Residue replacements in a minibinder against a Clostridium grantii protein

The target is the AKAP7 2'5' RNA ligase-like domain-containing protein from Clostridium grantii.

Target sequence: MGDIMNYYLVALIDENSYIKIQSLQKQLSDEYDLYDKLPMLHMTLEVIEDAELEKLIPSLHNIFKDTKKMKIKIKNGICFEPPFKSVNLKVENDENIKEFVYDVNHCLKSYNFKVRENVDDWDLHISLANTVFSKKEWLKNEFESACKYIMNLSYDIVPEITEIQLWKPINDDDEMVLFKQKLK

Starting binder sequence: MKMTKEEREELEKRLKERFIKDILEYLEENGEAERAEEVYEKLKNKKLNSSVIIYVYDRPFNLDEVLK

Modelled complex:
């Protein structure tokens, strides 16, 4: 079992919504001194395990070439508790996004790619802060304060998904992106 | 903007160290501190890179799956 590479299929949102959410991301980063460079905001659609890129990338083109932009709803925060301490925006799993995520998962399975199980159980989210690429580890009490803060905010944001990208998860925007598809 | 090879290797090392620390803290908080050395040795010897670590962080935690 040599080096396994997981690839992340992600959705990016419209610029106006991005700026609003990034303001909150920056606020958390400044408060807890987490990032010199803010991670790129995204919603993970799927994780693809140990795939051959020369087969995967053409398949993604076929899946997304005619995909239209779609709106998502954000009404609440969601926090992932220890051992992993992250604070996130929860994406409401309404019919449109649920069907889209299901279709992507099943198309990739039909192309014989190894993807996540139990698609109906996924917690769709946009991460605001965690320690994956932060310059310091936040303490449990810092996480609890950040979580309380984002859970007490009122949200009514309807971002539009405008682009799909395939990432290898490294902290270098130029080397991270393996595939891009702007949506219609 | 671009990360040097040395910076990337340091990031990978820090991610692995944080990941292991998070799991050991989990064991202590859940009354399983006696498993700490066994679990540490298994994680230390695993091939853990950022793509694997991030995947574990994005899922409900299951120690048995992590240790496989």
């Amino acid at each position: 079992m040599g080096d396994i590479m997981n690839y992340y299929l992600v959705a990016l949102i419209d610029e106006n919504s991005y700026i609003k959410i990034q303001s909150l991301q920056k606020q958390l980063s400044d408060e807890y001194d987490l990032y010199d460079k803010l991670p790129m905001l995204h919603m993970t659609l799927e994780v693809i395990e140990d795939a051959e890129l020369e087969k995967l990338i053409p398949s993604l083109h076929n899946i997304f070439k005619d995909t239209k932009k779609m709106k998502i709803k954000i009404k609440n925060g969601i926090c992932f508790e220890p051992p992993f301490k992250s604070v996130n925006l929860k994406v409401e799993n309404d019919e449109n996004i649920k069907e889209f995520v299901y279709d992507v998962n099943h198309c990739l399975k039909s192309y014989n790619f190894k993807v996540r199980e139990n698609v109906d159980d996924w917690d769709l989210h946009i991460s605001l802060a965690n320690t994956v690429f932060s310059k310091k580890e936040w303490l449990k009490n810092e996480f609890e304060s950040a979580c309380k803060y984002i859970m007490n905010l009122s949200y009514d944001i309807v971002p539009e998904i405008t682009e799909i990208q395939l990432w290898k998860p490294i902290n270098d925007d130029d080397e991270m992106v393996l595939f891009k598809q702007k949506l219609k | 903007m671009k990360m040097t090879k040395e910076e990337r290797e340091e990031l990978e090392k820090r991610l692995k160290e944080r990941f292991i620390k998070d799991i050991l803290e989990y064991l202590e908080e859940n009354g399983e501190a006696e498993r700490a050395e066994e679990v540490y040795e298994k994680l230390k010897n695993k091939k853990l890179n950022s793509s694997v670590i991030i995947y574990v962080y994005d899922r409900p935690f299951n120690l048995d799956e992590v240790l496989k």

All structures and binding outcomes described here are computational predictions, not measurements.

Mutant 1. The binder carrying M3H and S51N is predicted to underperform the starting design, which remains the current lead. Originally, loop residue M3 contacts target N171 and D172, while S51 in helix 3 hydrogen-bonds to the backbone of target I4 and N6. The mutant cannot be placed reliably. Asparagine may crowd the serine's site, but neither replacement is tested alone.

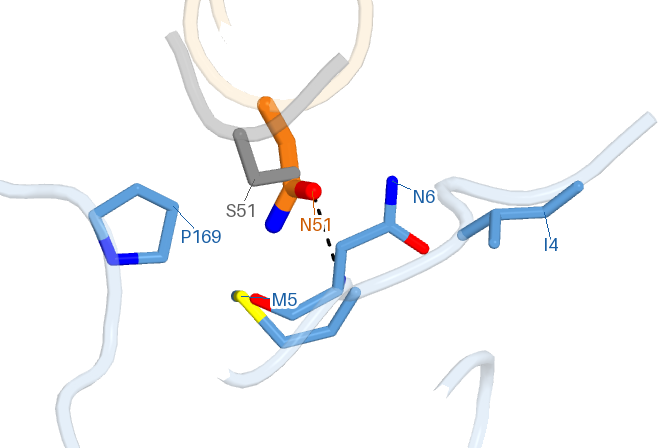
S51N near target I4, M5, N6 and P169, with the old side chain gray, the new one orange and target residues blue. Throughout, dashed lines are the polar contacts of just the one model drawn; the text follows the consensus of the predictions, so the two can differ.

Mutant 2. Should the binder carry L15P and I54T, its predicted affinity falls. In the current lead, L15 in helix 1 rests on target V132, and I54 in helix 3 lies against target Y8, V132, F133 and P169. No dependable binding mode emerges for the mutant. Proline may disrupt the helix, and threonine offers less nonpolar surface.

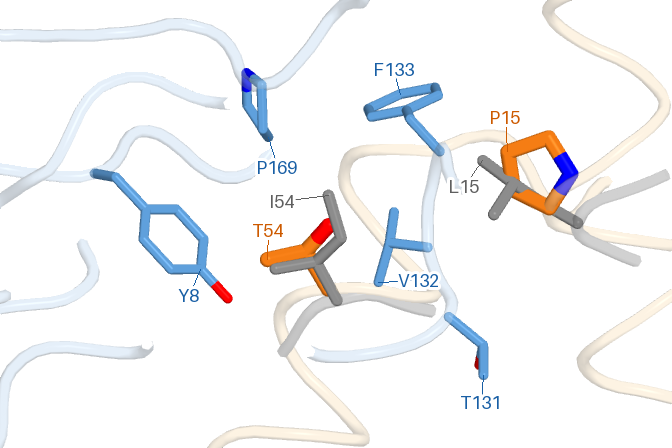
I54T and L15P with target Y8, V132, F133 and P169.

Mutant 3. It would seem that R8F and D58P leave computed affinity lower. R8 in helix 1 originally forms a salt bridge with target E175, whereas D58 in helix 3 only grazes target Y8, T44 and H125. The mutant's placement is uncertain, but phenylalanine cannot keep the bridge, and proline could distort helix 3.

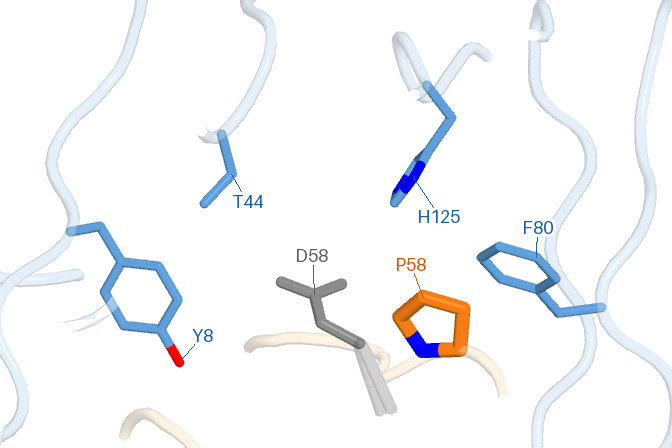
D58P, overlaid on the earlier design's pose, with target Y8, T44, F80 and H125.

Mutant 4. The binder carrying V52I roughly matches the current lead in predicted binding, and the replacement is not kept. Either side chain at this helix 3 position merely brushes target I4 and N6.

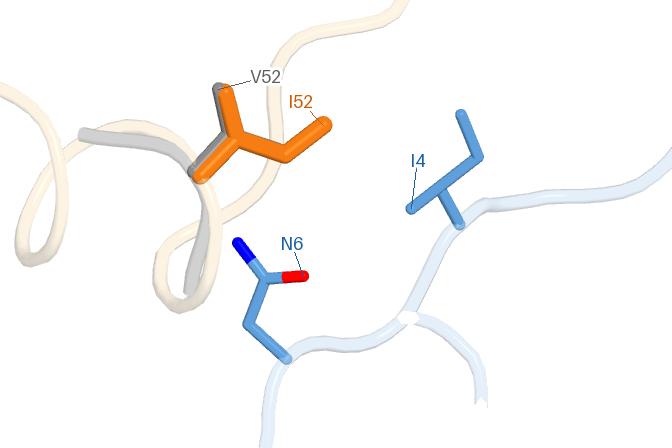
V52I beside target I4 and N6.

Mutant 5. With R18K and Y26W, both in helix 1, modelled affinity holds about steady, and the current lead stands. Lysine gives up arginine's hydrogen bonds to target S134 but still bonds to target T131 and forms a salt bridge with target E137, perhaps an even trade. Tryptophan, like tyrosine, rests on target P83.

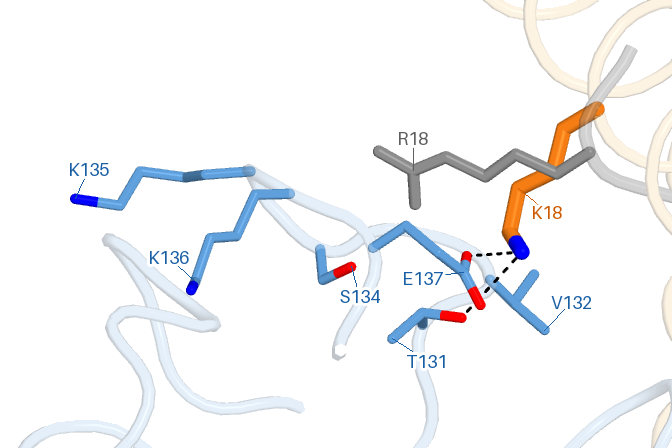
R18K with target T131, S134, K136 and E137.

Mutant 6. D22L appears to leave predicted affinity far higher, and this mutant becomes the current lead. The helix 1 aspartate touches target P83 but sits near the like charge of target E137. Leucine instead packs against target F84 and E137, so the gain plausibly comes from exchanging repulsion for nonpolar contact. Binder Y26 also reaches target P82, and binder Y57 hydrogen-bonds to target T131.

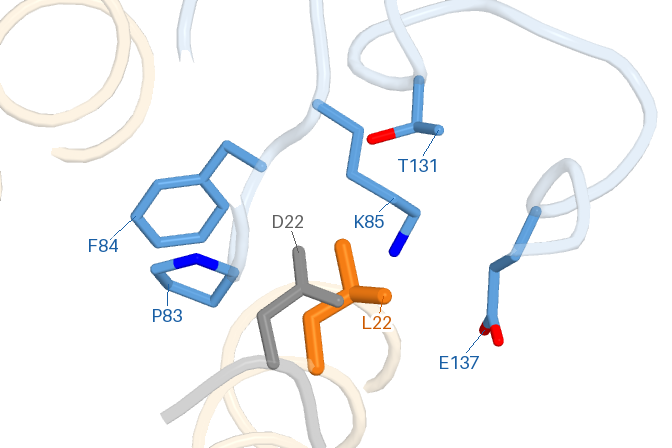
D22L with target P83, F84 and E137.

Mutant 7. The binder carrying S50L is predicted to bind less well than the current lead. This helix 3 serine hydrogen-bonds to the backbone of target P169. Leucine contacts target F133 instead, apparently too little compensation. Binder K21 also loses its salt bridge with target E137.

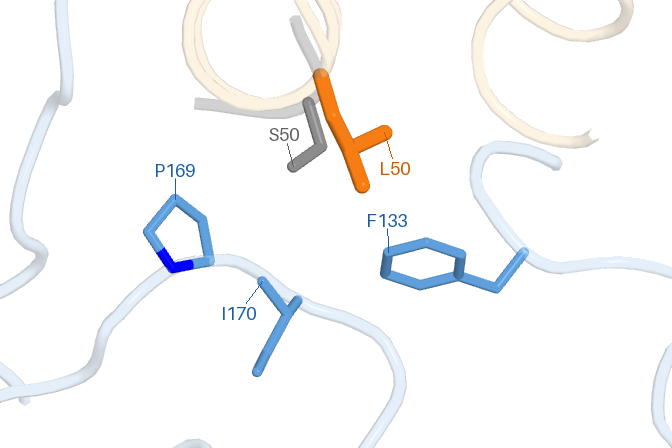
S50L with target F133, P169 and I170.

Mutant 8. Should the binder carry R8V, its expected affinity holds about steady, and arginine is retained. In the current lead, R8 only skims target I170, and valine makes no lasting contact, suggesting that the position contributes little here.

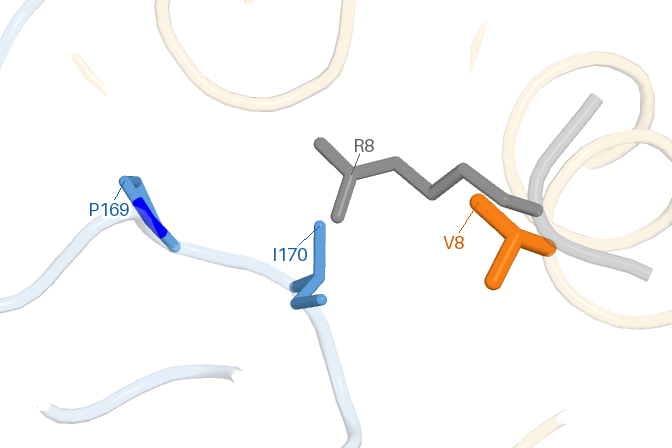
R8V near target P169 and I170.

Mutant 9. It would seem that R18K and Y26W, now alongside L22, leave predicted affinity higher, and both are carried forward. Lysine keeps the hydrogen bond to the backbone of target T131 but sheds arginine's other contacts, while tryptophan preserves packing against target P82 and P83. These contacts do not explain the gain. The contrast with mutant 5 suggests that the pair's value depends on binder position 22.

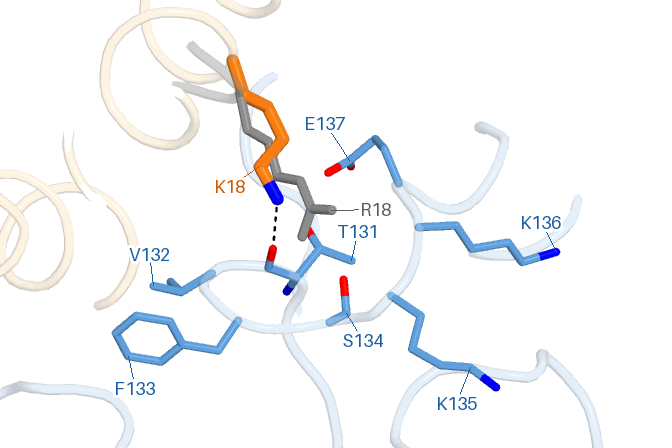
R18K beside the target segment from T131 to E137.

Mutant 10. The binder carrying L15F and S51A falls far short of the current lead in predicted binding. Phenylalanine keeps leucine's contact with target F133 but loses target V132. Alanine still touches target N6 and P169, but the serine's hydrogen bonds to target N6 and Y8 disappear, as do those from binder N49 and Y55. Losing the hydroxyl may loosen this whole network, although L15F could share responsibility.

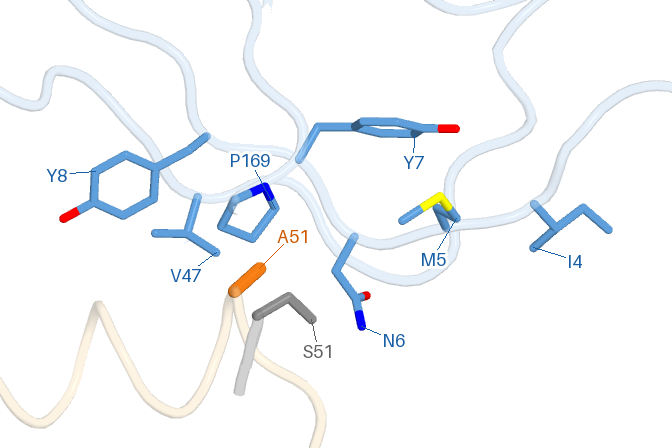
S51A with target M5, N6, Y8 and P169.

Mutant 11. With V52I and V56F in helix 3, modelled affinity rises, and this mutant becomes the current lead. Position 52 stays marginal to target I4 and N6, and phenylalanine touches target F84 less than valine does, so direct contacts offer no explanation. Binder D58 newly packs against target H125, possibly reflecting a small shift. V52I alone is neutral in mutant 4, which points toward V56F, though in a different background.

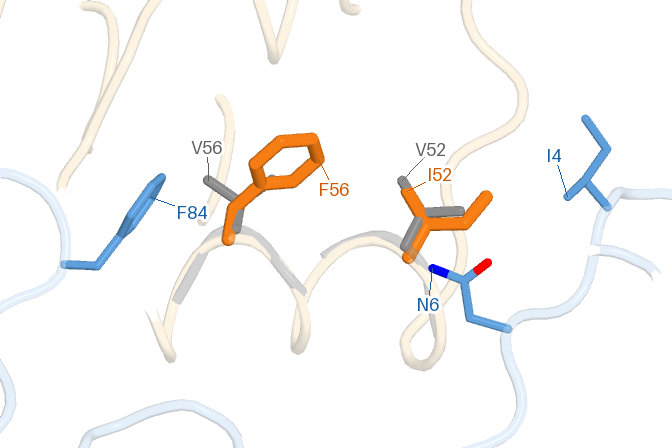
V52I and V56F with target I4, N6 and F84.

Mutant 12. The loop replacements N49R and R59W appear to leave computed affinity lower. Arginine trades asparagine's hydrogen bond to the backbone of target I4 for a salt bridge with target D3. Position 59, previously just grazing target F80, now lies against target R116. Binder K18 loses its salt bridge with target E137, and the new contacts apparently fail to offset the losses.

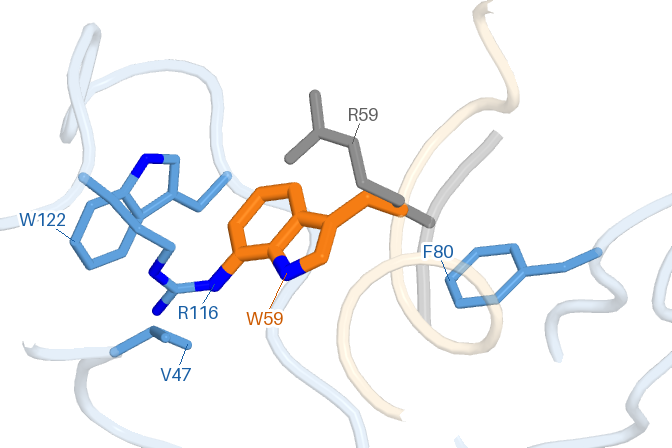
R59W with target V47, F80, R116 and W122.

Mutant 13. The binder carrying K18D and F56I is predicted to underperform the current lead by a wide margin. Aspartate loses both the hydrogen bond to target T131 and the salt bridge with target E137, which may now repel it. Isoleucine packs more fully against target F84, while binder P60 leaves target F80. Charge reversal is a plausible cause but is not isolated.

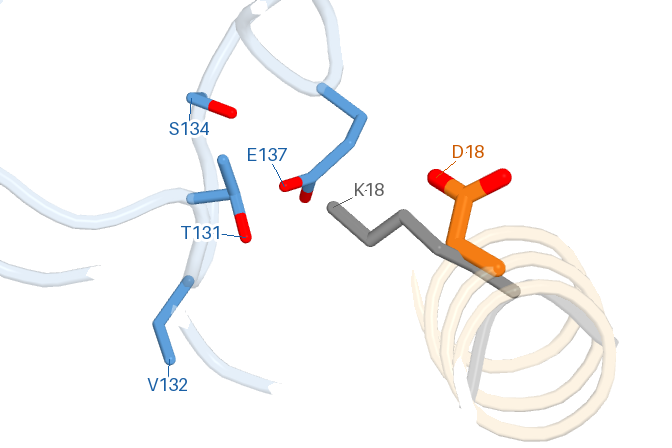
K18D with target T131, V132, S134 and E137.

Mutant 14. Should the binder carry N49L and F61T, both in loops, its predicted affinity falls sharply. Leucine touches target D3 and I4 but cannot supply asparagine's hydrogen bond. Threonine reaches only target F84, whereas phenylalanine also covers target P83. Binder S50 and S51 each lose a hydrogen bond too, so both polar and nonpolar losses may matter.

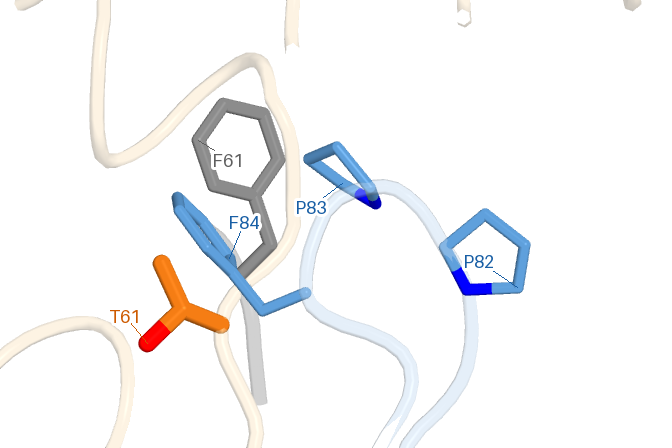
F61T with target P82, P83 and F84.

Mutant 15. It would seem that M3I and L15N leave modelled affinity lower. Neither new residue holds a steady contact. Binder M3 is already peripheral, whereas L15 packs against target F133, a contact that binder L11 now loses as well. Placing a polar residue at this hydrophobic patch is the likelier cause.

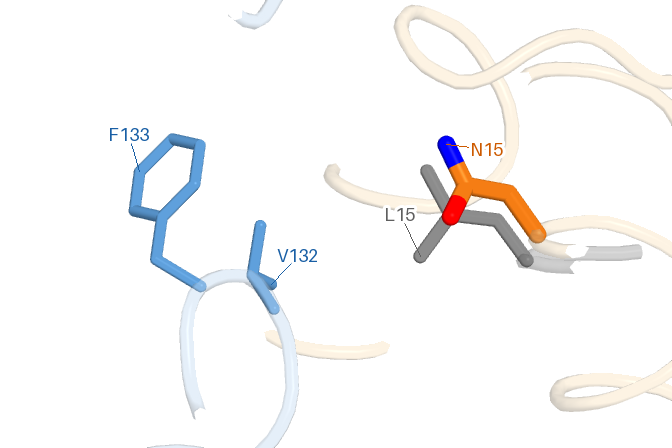
L15N beside target V132 and F133.

Mutant 16. The binder carrying K2N and S51M is predicted to bind far more weakly than the current lead. Loop position 2 scarcely meets the target in either form. Methionine reaches target K168 but loses serine's hydrogen bonds to target N6 and its packing against target M5 and P169. Binder S50 also loses its hydrogen bond, suggesting that the longer side chain unseats helix 3.

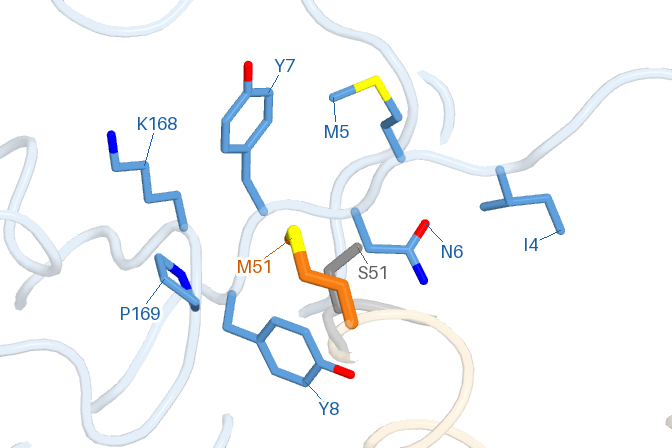
S51M with target M5, N6, Y8, K168 and P169.

The best design overall is mutant 11, which carries R18K, D22L, Y26W, V52I and V56F. Its interface is modelled with confidence, and it is predicted to bind far better than the starting design.

Final binder sequence: MKMTKEEREELEKRLKEKFIKLILEWLEENGEAERAEEVYEKLKNKKLNSSIIIYFYDRPFNLDEVLK

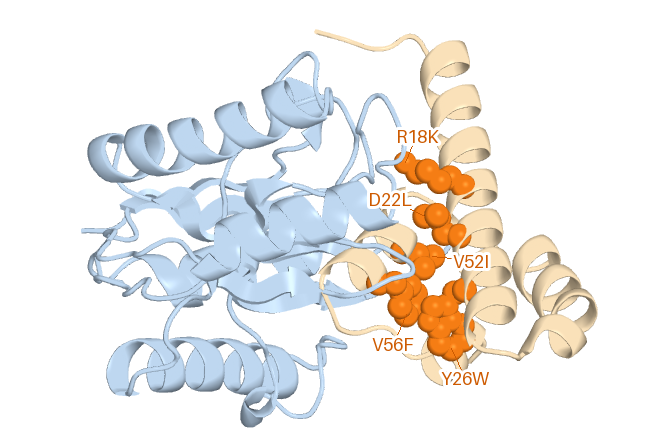
The final complex, with the target pale blue, the binder pale orange and side chains that differ from the start as orange spheres.

The predictions favor a binder that covers the target's nonpolar patches while hydrogen-bonding to its backbone. The clearest preference is for leucine over aspartate at binder position 22, beside target F84 and E137. With that leucine present, binder K18 and W26 are favored as a pair, as are I52 and F56. Binder F19, I23, Y57 and F61 add hydrophobic cover around target F84, and binder L11, L15 and I54 do so at target F133.

Small polar side chains are favored at binder N49, S50 and S51, which bond to the backbone of target I4, P169 and N6, respectively. The predictions disfavor acidic residues at positions 18 and 22, bulkier or nonpolar residues at 49 to 51, prolines within the helices, and polar residues at 15, 54 and 61. Apart from positions 22 and 50, these cautions are inferred from paired replacements.